Q: What is the target?

A: It is an S-protein homolog from the plant order Lamiales. The site is made mostly of loops, with aromatic side chains among polar and charged ones.

Q: Here is the target sequence: MRYTIVYIPLFLLFTWTNHIRVIAQEKRTCFATYRYEIHVINNLPPKSAPLVIHCASGDDDLGNHTLTYKQDYHWDFCENFVFSTLFFCHFRWGTKEKALEVFNAHWRKRCDDGYCYWEARNDGLYVSTGLNEDIYFKKYVDWQNRKG

And here is the starting design, a three-helix minibinder of 87 residues: SLEAEARDLYEEVRDILDDSDDDDDDDDDDDDDDDDIEILEEILRRLQRLLQELRVNGSSADNEEKEAQAQERIEQLRSYLRRRRAQ

What are the comparisons based on?

A: Structures and outcomes alike are computed predictions about the interface, not measurements.

Q: Is the L9R variant worse at binding than the starting design?

A: Yes, it is predicted to be far worse. Binder Leu9, in helix 1, only grazes target Phe81, yet with arginine no reliable binding arrangement emerges. The charge may disturb the binder's own packing.

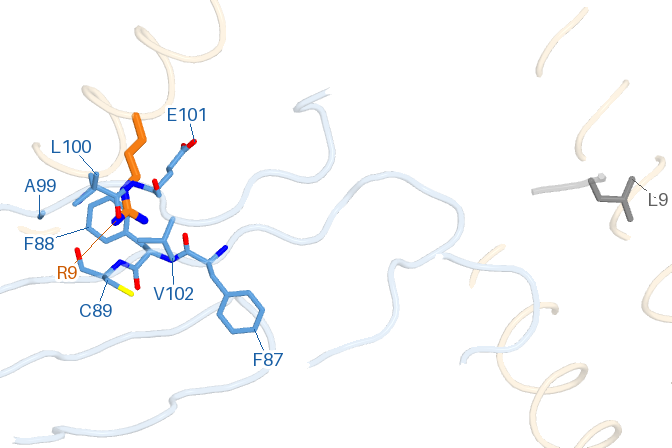
L9R overlaid on the earlier pose, with the old side chain gray, the new one orange, and target residues including Phe87, Phe88 and Leu100 blue. Throughout, dashed lines are the polar contacts of just the one model drawn; only those that persist from model to model count as bonds in the text.

Q: True or false: L47E binds less tightly than the starting design.

A: True, far less tightly in the prediction. Binder Leu47, in helix 2, rests against target Phe81, and the glutamate variant cannot be placed with confidence. Burying a charge beside that ring is probably costly.

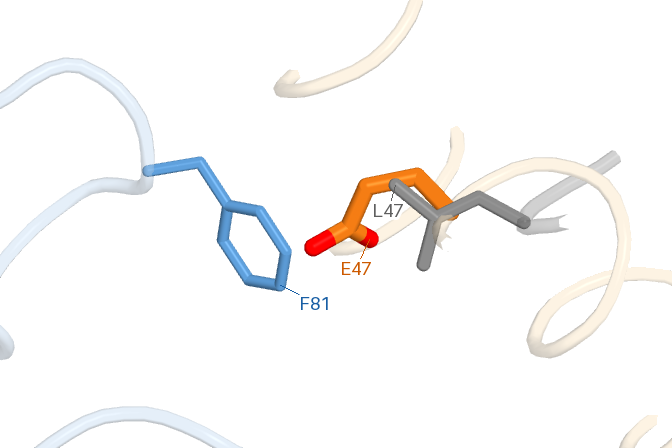
L47E overlaid on the earlier pose, with target Phe81.

Q: Is A70K a gain, a loss or neutral for binding?

A: A large predicted loss. Binder Ala70, in helix 3, sits against target Phe31, where a long, charged lysine probably cannot fit. No dependable complex results, and the starting design remains the current lead.

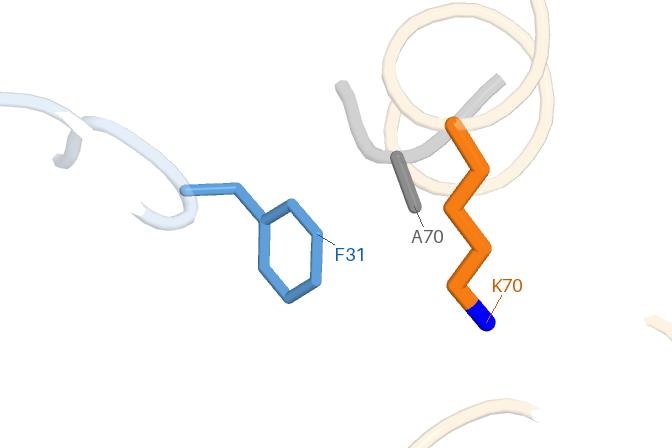
A70K with target Phe31.

Q: How does V13Y affect recognition of the target?

A: Predicted recognition is essentially the same. Binder Val13, in helix 1, contacts target Phe81; tyrosine also reaches target Phe83. The extra aromatic contact brings no clear benefit, so valine stays.

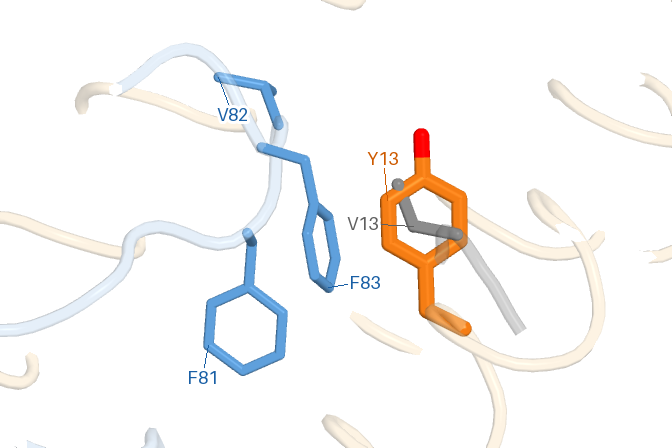
V13Y with target Phe81, Val82 and Phe83.

Q: How does L77Y fare against the current lead?

A: It is predicted to fare better and becomes the current lead. Binder Leu77, in helix 3, just brushes target Val82, whereas tyrosine lies against target Phe81, perhaps filling spare room. Binder Arg73 also trades packing with target Thr33 for a hydrogen bond to the target's Glu79 backbone.

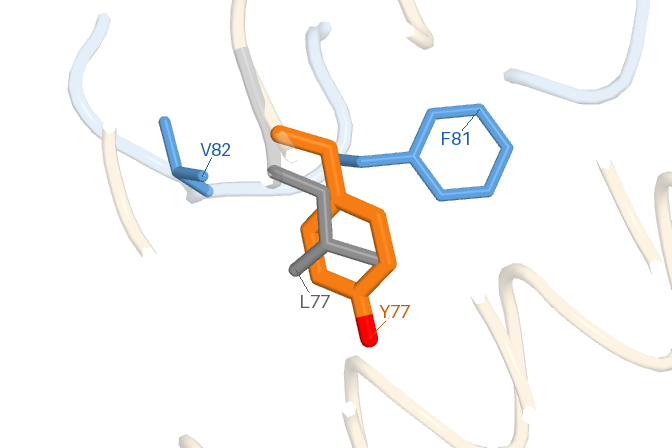
L77Y with target Phe81 and Val82.

Q: Is R14I worse at binding than the current lead?

A: Yes, it is predicted to be worse, so arginine stays. Binder Arg14, in helix 1, spans target Tyr34 and Phe83, while the shorter isoleucine reaches only Phe83. Binder Arg73 also loses its backbone hydrogen bond to target Glu79. Either loss could contribute.

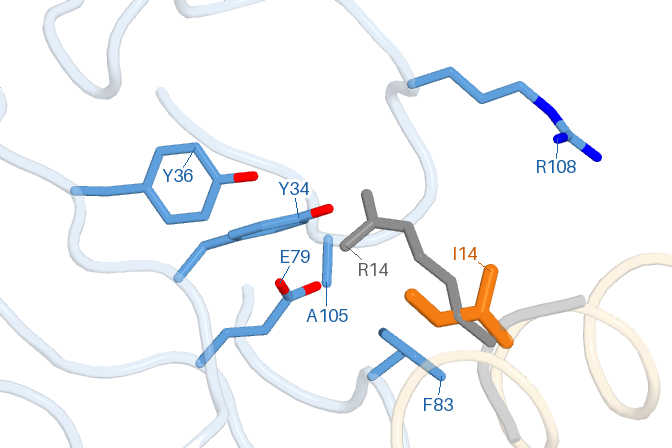
R14I with target residues including Tyr34, Phe83 and Arg108.

Q: True or false: R73H binds less tightly than the current lead.

A: False; it is predicted to bind more tightly and is kept. In helix 3, histidine retains contact with target Phe81, adds target Thr33, and hydrogen-bonds to the target backbone at Phe31 instead of Glu79. The compact ring may fit better between these loops. Binder Asp21 also gains a hydrogen bond to target His106, and binder Tyr77 meets target Val82.

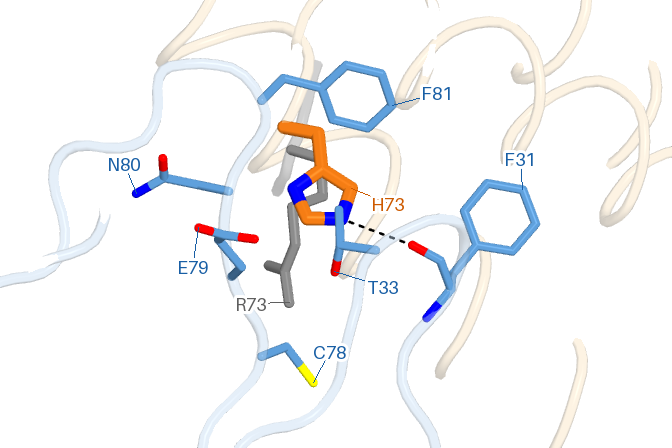
R73H with target residues including Phe31, Thr33, Glu79 and Phe81.

Q: Label K66N as gain, loss or neutral.

A: Neutral in the prediction, so lysine stays. Binder Lys66, in helix 3, leans on target Phe31, and so does asparagine. An added contact between binder Tyr10 and target Glu79 makes no evident difference.

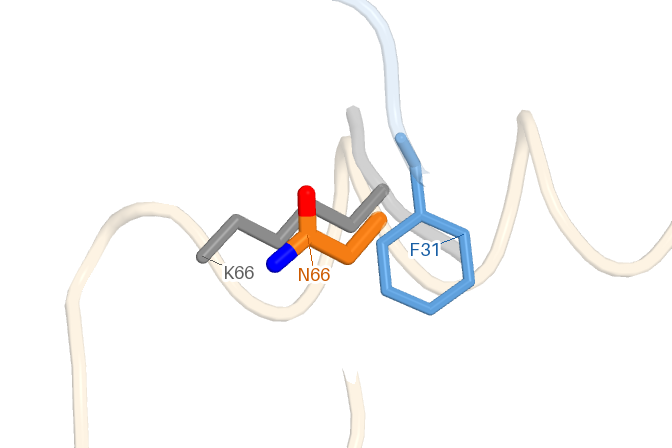
K66N with target Phe31.

Q: What does the reversal Y77L do to recognition?

A: Predicted recognition improves, and leucine is carried forward. Both side chains contact target Val82. Binder Leu50 now meets target Phe31 and binder Gln76 hydrogen-bonds to the target's Phe81 backbone, while binder Arg14 leaves target Tyr34. The preference seems to depend on the binder's neighbouring residue: tyrosine with Arg73, leucine with His73.

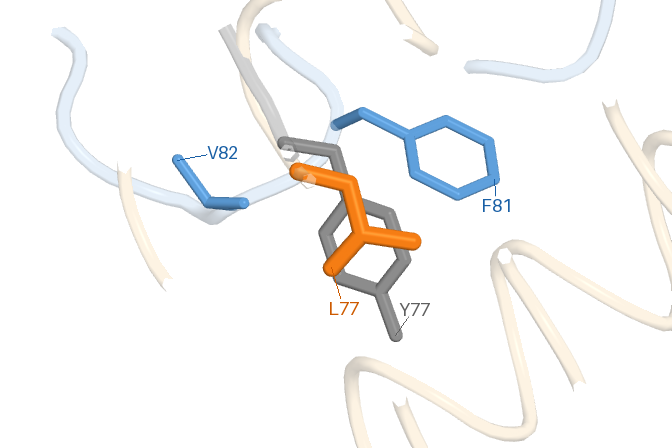
Y77L with target Phe81 and Val82.

Q: How does D18E compare with the current lead?

A: It is predicted to fare about equally and is not adopted. Binder Asp18, in the loop after helix 1, forms a salt bridge with target Arg108. The longer glutamate preserves both the charge and the bridge.

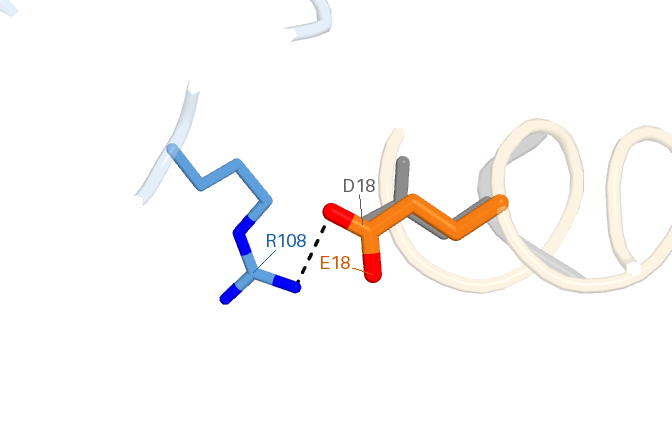
D18E with target Arg108.

Q: On this background, is R14I worse than the current lead?

A: No, it is predicted to be better and is kept. Binder Arg14 now touches only target Phe83, so there is no target Tyr34 contact to lose, and hydrophobic isoleucine plausibly suits the remaining ring. Binder Tyr10 gains packing with target Glu79, binder Asp18 meets target Phe83, and binder Val13 shifts from target Phe83 to Val82.

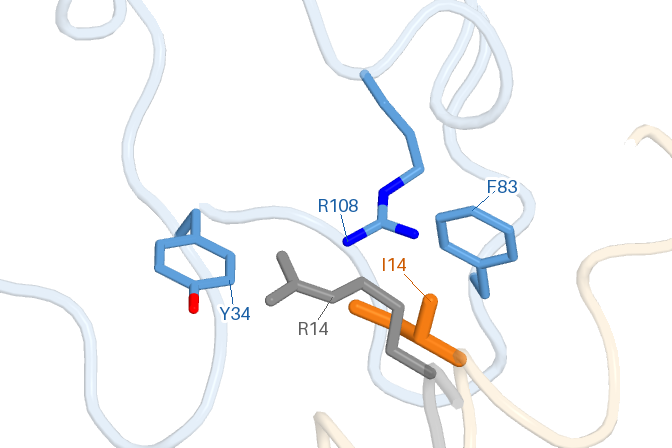
R14I with target Tyr34, Phe83 and Arg108.

Q: True or false: K66L binds less tightly than the current lead.

A: True; predicted binding is far weaker. Leucine still touches target Phe31, but binder Glu3, Glu11 and Val13 lose packing with target Phe31, Tyr34 and Val82, respectively. Binder Ile14 and Leu17 gain contacts, suggesting that helix 1 settles differently. The contacts do not explain why leucine is so costly when asparagine is tolerated earlier.

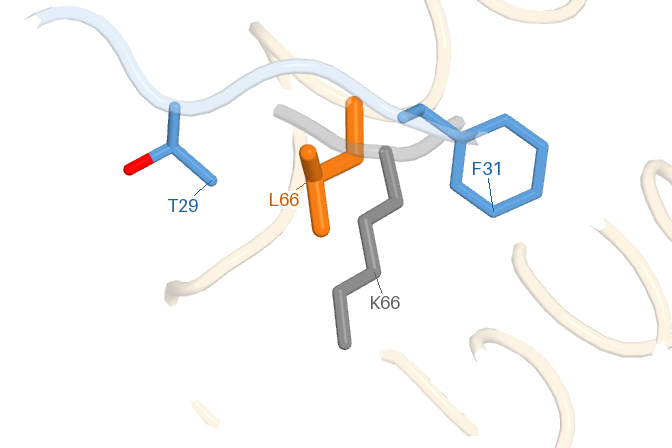
K66L with target Thr29 and Phe31.

Q: Is Y10Q a gain, a loss or neutral?

A: A large predicted loss. Binder Tyr10, in helix 1, touches target Ala32, Thr33, Tyr34, Phe81 and Phe83 and hydrogen-bonds to target Glu79. Glutamine keeps only Thr33 and Phe81, and binder Arg7 loses its hydrogen bonds to the target backbone. The broad ring appears important for bridging the two loops.

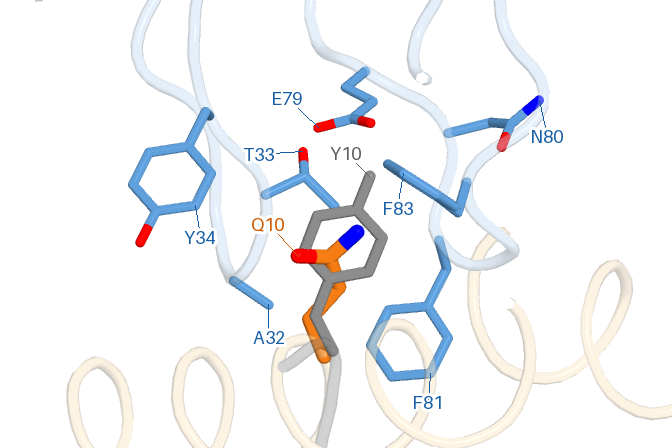
Y10Q with target residues including Thr33, Tyr34, Glu79 and Phe81.

Q: How does D18E affect recognition with binder Ile14 in place?

A: Predicted recognition is essentially unchanged, and aspartate stays. Binder Asp18 now rests on target Phe83, with no salt bridge. Glutamate hardly reaches that ring, but binder Leu17 picks up the contact, perhaps compensating.

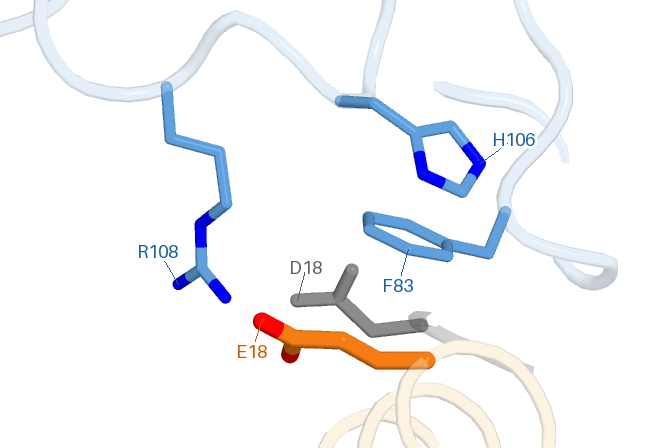
D18E with target Phe83, His106 and Arg108.

Q: And how does D18Q fare?

A: About equally in the prediction, so the current lead stands. Glutamine maintains the contact with target Phe83, and binder Leu17 joins it. A negative charge seems dispensable here.

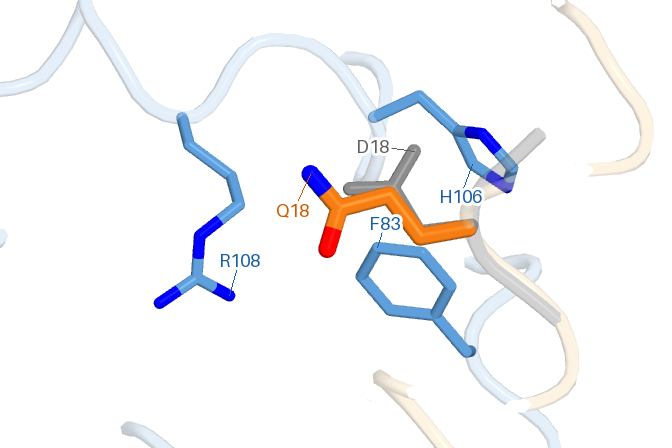
D18Q with target Phe83, His106 and Arg108.

Q: Is Y10R worse at binding than the current lead?

A: Yes, it is predicted to be worse. Arginine makes a salt bridge with target Glu79 and hydrogen bonds to the target backbone at Asn80 and Phe81, but gives up target Tyr34 and Phe83. Binder Arg7 also loses its backbone hydrogen bonds and its contact with target Tyr34. The new polar links apparently cannot make up for this.

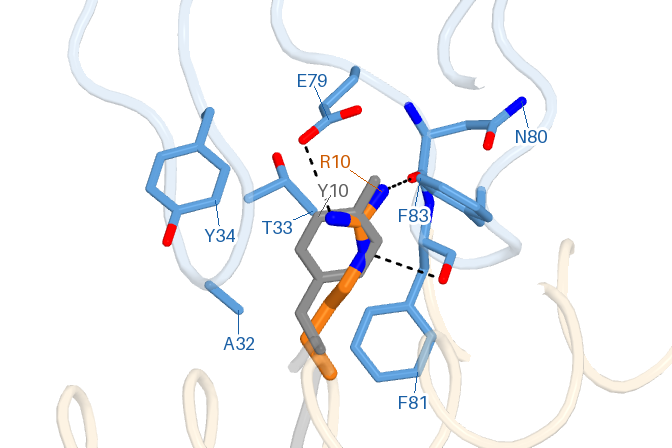
Y10R with target residues including Tyr34, Glu79, Asn80 and Phe81.

Q: True or false: Q76E binds less tightly than the current lead.

A: False; predicted binding is roughly equal, and glutamine stays. Binder Gln76, in helix 3, touches target Asn80 and hydrogen-bonds to the target's Phe81 backbone. Glutamate retains both in the model, and its approach to the like-charged target Asp59 carries no clear penalty.

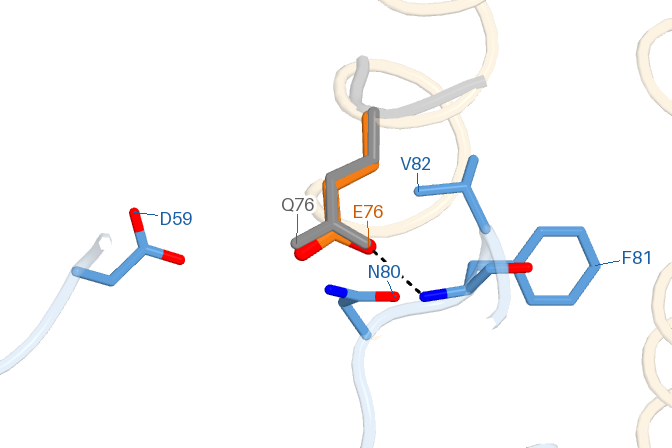
Q76E with target Asp59, Asn80, Phe81 and Val82.

Q: Which design is best overall?

A: The one carrying R14I and R73H, with binder Leu77 restored. It is predicted to bind far better than the start, with a confidently modelled interface.

Its sequence is: SLEAEARDLYEEVIDILDDSDDDDDDDDDDDDDDDDIEILEEILRRLQRLLQELRVNGSSADNEEKEAQAQEHIEQLRSYLRRRRAQ

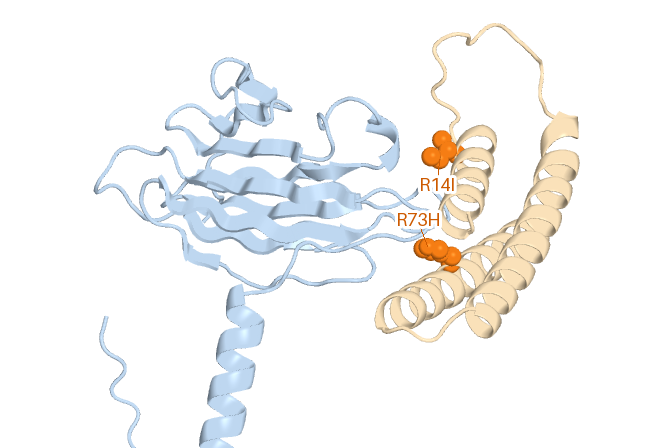
The final complex, with the target pale blue, the binder pale orange, and side chains that differ from the start as orange spheres.

Q: What does this target want from a binder?

A: The predictions favor close, largely hydrophobic packing around target Phe31 and Phe81, including the binder's small Ala70 against the first and Leu47 against the second. Between those loops they favor binder Tyr10, an aromatic ring that also hydrogen-bonds, and compact binder His73. Binder Arg7, Gln69 and Gln76 add hydrogen bonds to the target backbone.

Other preferences depend on context. With His73 in the binder, leucine is favored at position 77, and with both, isoleucine at position 14 against target Phe83. Binder positions 18 and 76 tolerate similar polar side chains, and position 13 accepts tyrosine without benefit.

The predictions argue against arginine at binder position 9, glutamate at 47, lysine at 70 and leucine at 66, and against giving up the binder's Tyr10 ring, even for a salt bridge.